The target is a bacterial TfoX N-terminal domain-containing protein.

Target sequence: MAYDEEAAGRVRRCLSAIEGVTEIRMMGGLVFCVNGHMCCGVTGPALMVRVGPDRHAGALAEPSVRPLDIGGGRRPRAFVCVDPAGYADDAALAAWVGRGLAFVGSLAPKKTRQPKKRKPGTGG

Starting nanobody, numbered sequentially along the chain: QLQLVESGGGLVQAGGSMRLSCAASRNPLLFIMGWHRQAPGKQRELVAKIDVYGTDYADSVKGRFTISRDNTKNTVYLQMNSLKVEDTAVYYCAADVYNFKNSYWGQGTQVTVSS

The two are predicted to dock like this:
């Protein structure tokens, strides 16, 4: 089993209000992409979260968090892994998914799907 | 879909305090949650925002207003202290999925500060 399907279901439910979500098997697990950017995922029992390079060291200092290792000693500095204890309750899971969304939202849109370019409004 | 419902507005004397609530149909940690206000004849302005990492405030309210959230109730709050007559406005809760196209808005709640 490449990833915990129950954990993946929980992530999918978090993202249910978000448009532009796709799922891709990648990095030894299931990756959720948002508007073409890898956001988060599940590998084995662990949650993968793309927190970005600026937030990486801080995230690694948190309990139940370790570097993502994708084989051959490769450890993408934008990602962390969260062991099950770190996302056991739904609020903790939502916080981790939200950190992935925050980073992906800082990126330029990809051209694989939508032409886009409207920023969410300042009201009105 | 995300639904937002504001409550807690009303009449308050200058110098007083008031807390607004925004009930969300989804966990606020997934969004940039914000309070905006619109006074008569003026454009809507951002007052405060909160995301998974922190908060930010308009200069006109900094030190007087506090945005917070209770994730067990899917609710975002705006605590308004030391209220001034110029804080009189309709206050709107908003949720934004960062640079994605969708913004969600509540219907607004009136805050009136009397001298």
């Amino acid at each position: 089993m490449a990833y915990d399907e129950e954990a993946a279901g929980r992530v999918r439910r978090c993202l249910s209000a978000i448009e532009g979500v796709t799922e891709i098997r990648m990095m030894g697990g299931l990756v959720f992409c948002v508007n073409g950017h890898m956001c988060c995922g599940v590998t084995g029992p662990a949650l993968m979260v793309r927190v970005g390079p600026d937030r990486h060291a801080g995230a690694l200092a948190e309990p139940s968090v370790r570097p993502l290792d994708i084989g051959g000693g490769r450890r993408p500095r934008a990602f962390v892994c969260v062991d099950p204890a770190g996302y056991a309750d739904d609020a903790a899971l939502a916080a981790w998914v939200g950190r992935g969304l925050a980073f992906v939202g800082s990126l330029a849109p990809k051209k694989t799907r939508q032409p886009k370019k409207r920023k969410p409004g300042t009201g009105g | 879909q995300l639904q937002l419902v504001e409550s807690g507005g009303g009449l308050v004397q200058a110098g007083g305090s008031m807390r607004l609530s925004c009930a969300a149909s989804r966990n606020p940690l997934l969004f940039i949650m914000g309070w905006h206000r619109q006074a008569p004849g003026k454009q809507r302005e951002l007052v405060a925002k909160i995301d998974v990492y922190g908060t930010d405030y308009a200069d006109s309210v900094k030190g007087r207003f506090t945005i917070s959230r209770d994730n067990t109730k899917n609710t975002v709050y705006l605590q308004m202290n030391s209220l001034k007559v110029e804080d009189t406005a309709v206050y709107y809760c908003a949720a934004d999925v960062y640079n994605f196209k969708n913004s969600y808005w509540g219907q607004g709640t009136q805050v009136t500060v009397s001298s």

None of these binders has been made or tested; all structures and outcomes are computed predictions.

Problem: Do the binder edits Y53R in CDR2 and N102R in CDR3 reduce its hold on the target?

Solution: Yes, the predicted hold is greatly reduced. Binder Y53 lies against the target's helical R55, R99 and A102. Arginine loses the R99 contact and puts a positive charge beside target R55. Binder R102 gains a salt bridge to target E19, but the repulsion and lost packing probably outweigh it. The starting design remains the incumbent, the best so far and the basis for the next variant.

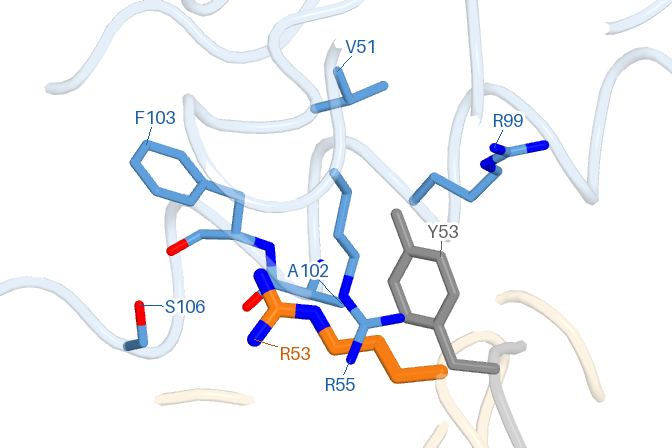
Y53R near target R55, R99 and A102, with the old side chain gray, the new one orange and target residues blue. Here and below, any dashes link polar atoms that lie close in one sampled model; the text goes by what most predictions agree on, which may be fewer bonds.

Problem: Is binding impaired by V52F in CDR2?

Solution: Yes, predicted binding is severely impaired. Binder V52 fits against target A95 and R99, whereas the phenylalanine variant cannot be placed reliably. The ring may be too large for the space beside this helix.

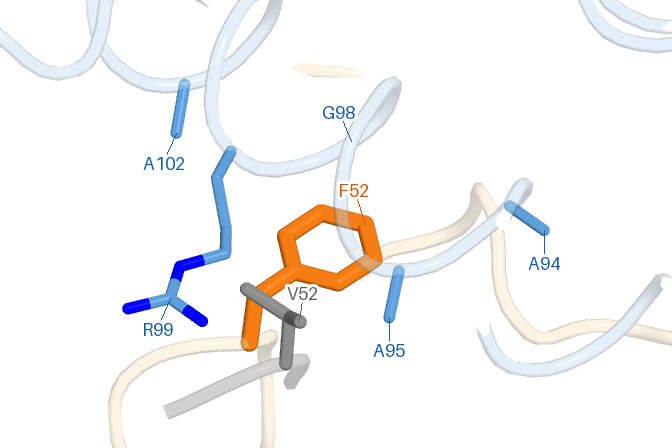
V52F with target A95, G98 and R99.

Problem: Imagine a variant that differs from the incumbent only by Y98F and K101N in CDR3. How does its affinity compare?

Solution: Predicted affinity is lower. Binder Y98 touches target L101, A102 and G105; phenylalanine, which lacks the hydroxyl, loses A102 as the binder shifts. Binder position 101 has no lasting contact before or after, though its edit removes a charge. Neither edit can be blamed alone.

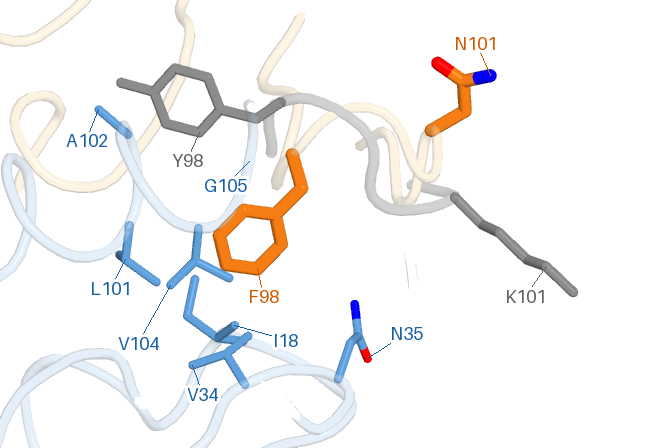
Y98F and K101N with target L101, A102 and G105.

Problem: Do L29F in CDR1 and F100A in CDR3 loosen the binder's hold?

Solution: Yes, the modelled hold is weaker, and the binder changes position. Binder F29 meets target A94 and A95 just as leucine does. Alanine at binder position 100, however, gives up the ring's packing against target V34, N35, V104 and G105, which seems the likelier cause.

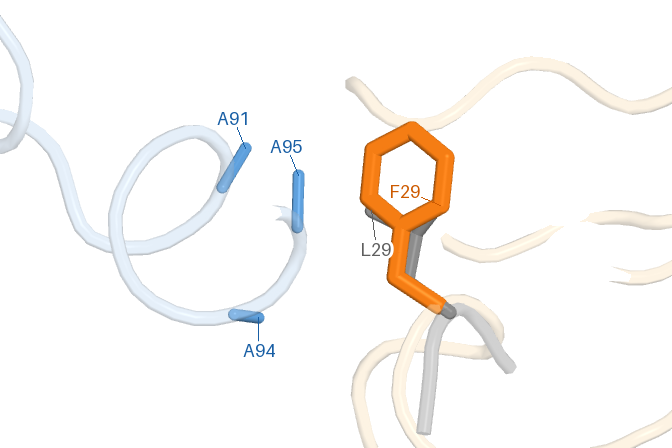
L29F with target A91, A94 and A95.

Problem: Is binding impaired by F31P in CDR1?

Solution: Yes, computed binding is far worse. Binder F31 rests on target I18, while proline meets target L101 in a shifted complex. Binder N27 also loses target A94, and binder L30 loses target C14 and V97. Proline restricts the backbone and may distort the loop, pulling its neighbours out of place.

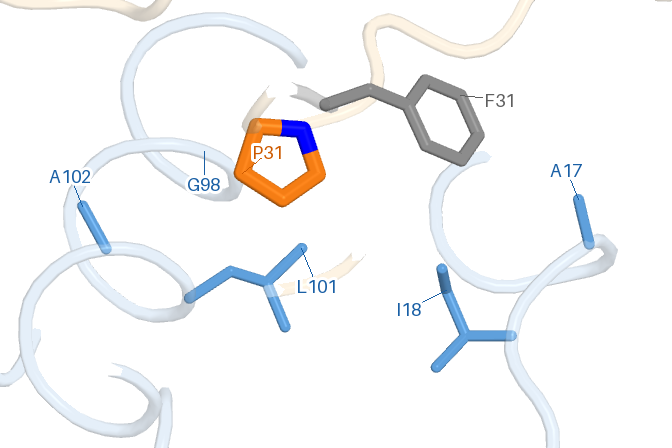
F31P with target A17, I18 and L101.

Problem: Suppose the incumbent takes on L30Y in CDR1 and Y53Q in CDR2. What happens to affinity?

Solution: Expected affinity falls sharply, and no dependable complex emerges. Binder L30 sits in a hydrophobic patch of target C14, A94, V97 and L101, where a larger, more polar tyrosine may fit poorly. Y53Q also removes the ring lying against target R55 and R99. Either edit could be responsible.

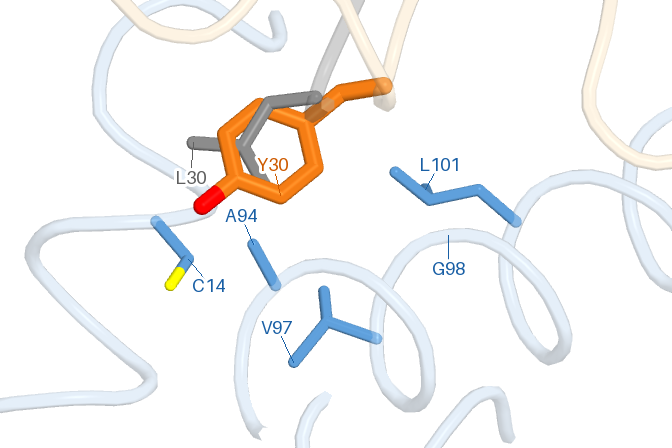
L30Y with target C14, A94, V97 and L101.

Problem: Do V52Q and Y53Q in CDR2 reduce how well the binder holds on?

Solution: Yes, the predicted hold is much weaker, with no trustworthy placement on the target. The original valine and tyrosine together cover target R55, A95, R99 and A102. Flexible, polar glutamines probably replace that compact and aromatic packing poorly, though their separate effects are unknown.

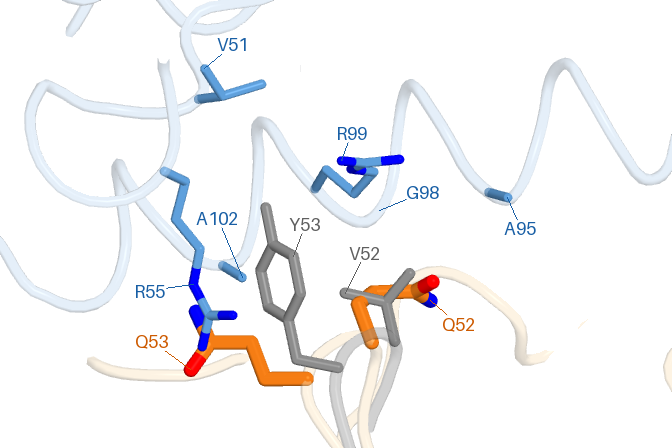
V52Q and Y53Q laid onto the incumbent's pose, with target R55, A95, R99 and A102.

Problem: Is binding impaired by N102K and S103E in CDR3?

Solution: No, predicted binding is roughly preserved. Binder N102 only grazes target E19, and lysine makes no steady contact. Binder position 103 stays free of the target either way, which may explain why the new charges are tolerated. The edits are not carried forward.

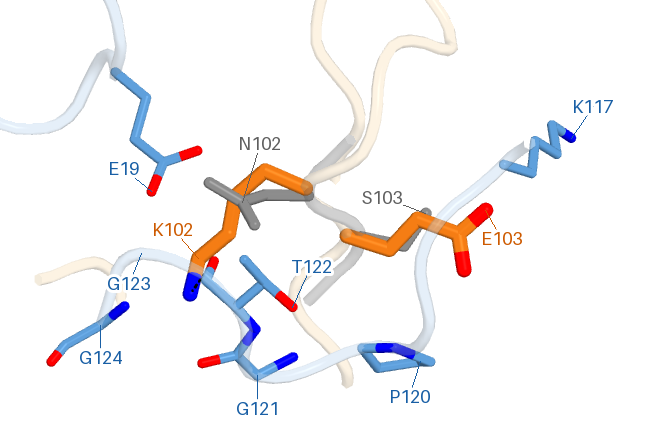
N102K and S103E with target E19, K117 and P120 to G124.

Problem: Picture the incumbent with only Y98R changed in CDR3. How does its affinity compare?

Solution: Computed affinity is comparable, so the incumbent stays. Arginine keeps the contact with target G105 but gives up those with target L101 and A102. Tyrosine's packing on this part of the helix therefore appears replaceable, although the contacts do not show what compensates.

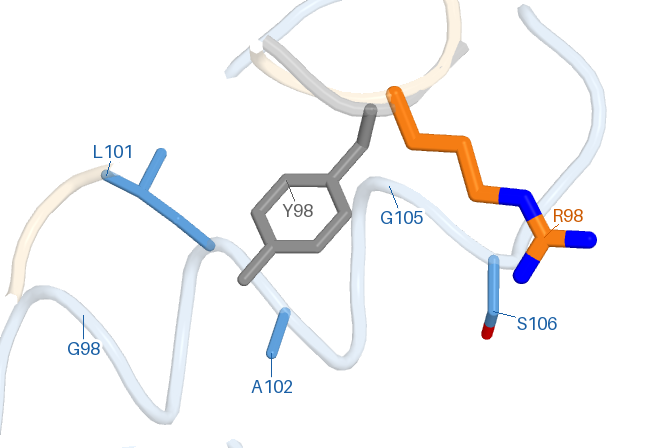
Y98R with target L101, A102 and G105.

Problem: Do L30Y in CDR1 and Y98F in CDR3 weaken the binder's grip?

Solution: Yes, the modelled grip is far weaker, and the bound arrangement is uncertain. Both variants containing L30Y fare this way, while the earlier Y98F variant suffers less. That suggests, without isolating it, that tyrosine crowds the leucine's site among target C14, A94, V97 and L101.

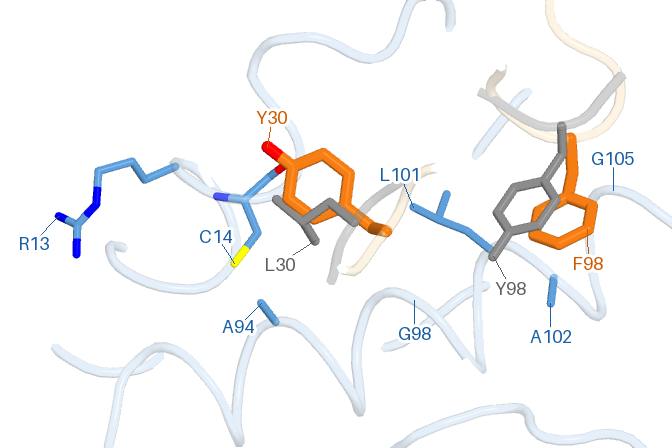
L30Y and Y98F with target C14, A94, L101 and G105.

Problem: Is binding impaired by Y98E in CDR3?

Solution: Yes, it is predicted to be impaired. Glutamate retains target G105 and loses target L101 and A102, exactly as the tolerated arginine does, so lost contacts alone do not explain the result. A negative charge may be unwelcome near the helix's C-terminal end, where backbone carbonyls are exposed.

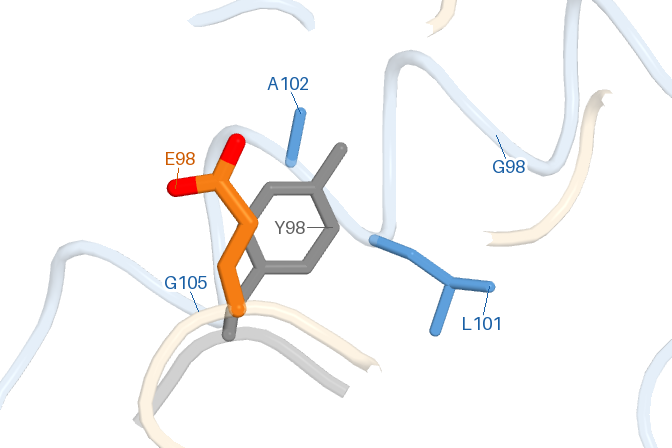
Y98E with target G98, L101, A102 and G105.

Problem: Consider a variant with V52E in CDR2 and N99S in CDR3. Where does its affinity stand against the incumbent's?

Solution: Predicted affinity is far lower, and the new contacts cannot be assigned reliably. Binder V52 offers a small nonpolar surface to target A95 and R99, and binder N99 hydrogen bonds to the backbone of target G105. Serine may be too short for that bond, but the poor showing of every variant at position 52 also casts suspicion on glutamate.

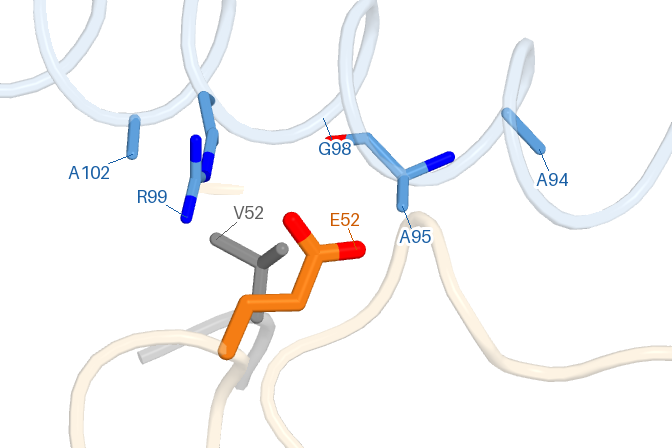
V52E with target A95, G98 and R99.

Problem: Does F100R in CDR3 reduce the binder's hold?

Solution: No, the predicted hold becomes firmer. Phenylalanine lies against target V34, N35, V104 and G105; with arginine, the binder shifts and forms a salt bridge to E19 in a target loop. This charge pairing probably more than repays the lost packing, which the earlier alanine could not replace. The F100R variant becomes the incumbent.

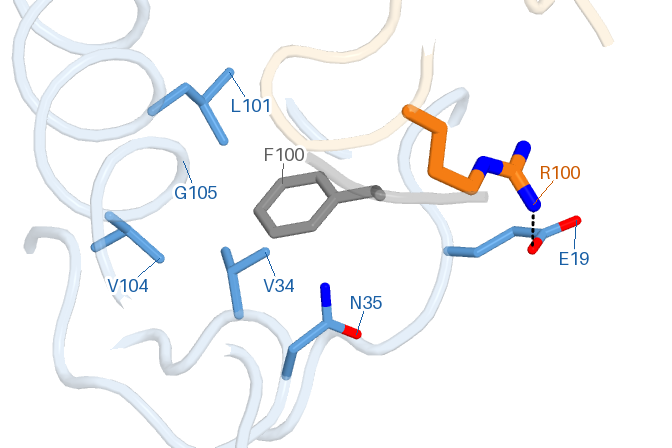
F100R with target E19, V34, N35 and V104.

Problem: Is binding impaired by N27M and F31H in CDR1?

Solution: Yes, computed binding is heavily impaired, and no convincing complex forms. In the incumbent, binder N27 touches target A94 and binder F31 touches target I18. The more polar histidine may suit isoleucine poorly or unsettle the loop, but methionine's share cannot be separated.

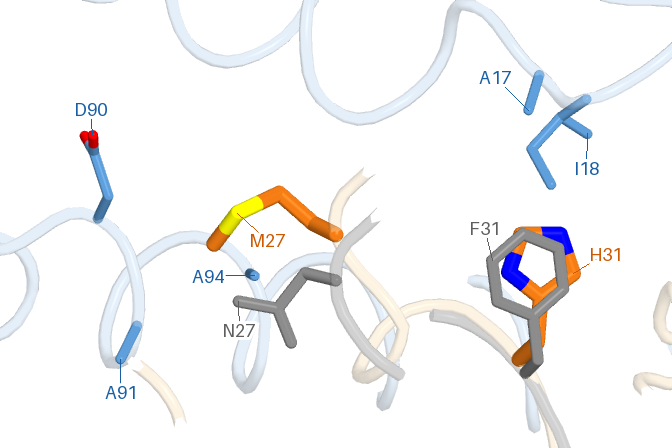
N27M and F31H with target A17, I18, A91 and A94.

Problem: Imagine adding N27H in CDR1 and S103I in CDR3 to the incumbent. How does affinity compare?

Solution: Predicted affinity is higher. Histidine keeps asparagine's contact with target A94 and reaches target A91, about a helical turn away. The binder shifts, and its V97 leaves target I18. Binder position 103 still has no stable contact, so the ring's wider coverage is a plausible cause, though isoleucine could help indirectly. Both edits are carried forward.

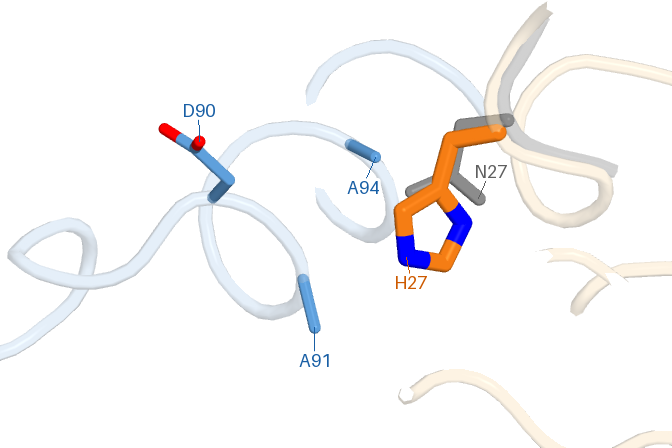
N27H with target D90, A91 and A94.

Problem: Do D96T and N99G in CDR3 loosen the hold on the target?

Solution: No, the modelled hold tightens. Binder position 96 has no steady contact either way, and position 99 merely trades a light touch on target N35 for one on target G105. The gains lie elsewhere: binder V52 meets target G98, binder V97 regains target I18, and binder R100 hydrogen bonds to the backbone of target E19. Glycine's flexibility, the loss of aspartate's charge, or both may let the loop settle better. Both edits join the incumbent.

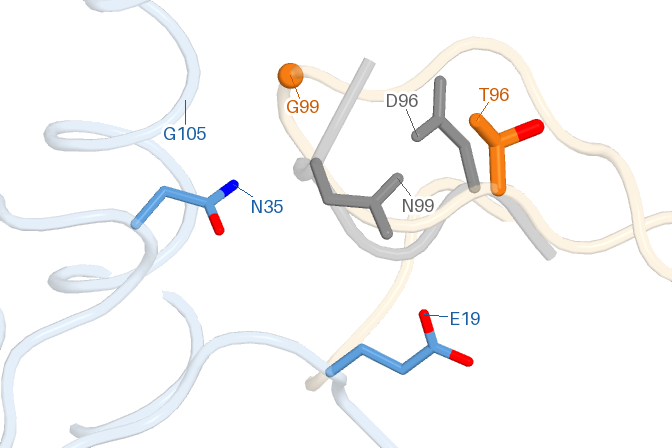
D96T and N99G with target E19, N35 and G105.

Problem: Is binding impaired by P28V in CDR1 and N102K in CDR3?

Solution: Yes, predicted binding is severely impaired, and the incumbent stands. Neither position steadily touches the target, yet CDR1's contacts rearrange. Binder H27 loses target A91 and A94, and binder L29 loses target A95, while binder L30 gains target L15 and I18, and binder F31 gains target A17. Since N102K is tolerated in an earlier variant, the likelier explanation is that proline holds CDR1 in shape.

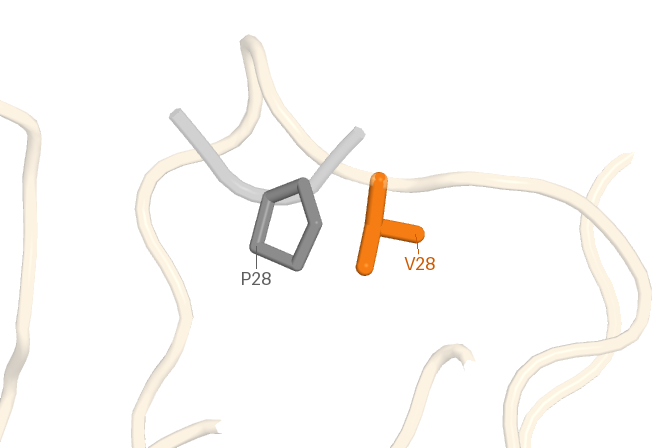
P28V, with no target residue close enough to be drawn.

The best design carries N27H, D96T, N99G, F100R and S103I. Its interface is confidently modelled, and it is predicted to bind far better than the start.

Final sequence: QLQLVESGGGLVQAGGSMRLSCAASRHPLLFIMGWHRQAPGKQRELVAKIDVYGTDYADSVKGRFTISRDNTKNTVYLQMNSLKVEDTAVYYCAATVYGRKNIYWGQGTQVTVSS

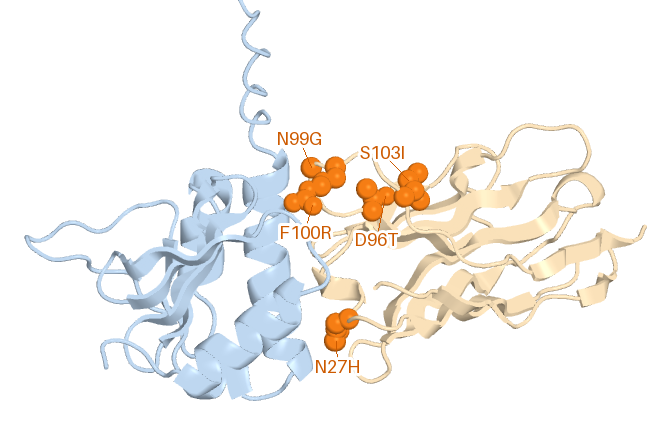
The final complex, with the target pale blue, the binder pale orange and side chains that differ from the start as orange spheres.

The predictions favor a binder that packs closely along the target helix running through A91 and A102. In CDR1, that means leucine at 30 against target C14, A94, V97 and L101, supported by binder H27 and L29, with P28 and F31 retained, probably for loop shape. In CDR2, they favor a small nonpolar valine at 52 and a tyrosine at 53, which in the final model lies against target R55 and hydrogen bonds to target R99.

In CDR3, the predictions favor arginine at 100, which ends up hydrogen bonded to target N35 and the backbone of target E19. They also favor binder T96 and G99 together, with binder V97 resting on target I18. Binder position 98 accepts tyrosine or arginine. The changes to avoid appear to be bulky or polar residues at 52, tyrosine at 30, a positive charge facing target R55, glutamate at 98, and adding or removing proline at the CDR1 positions tried.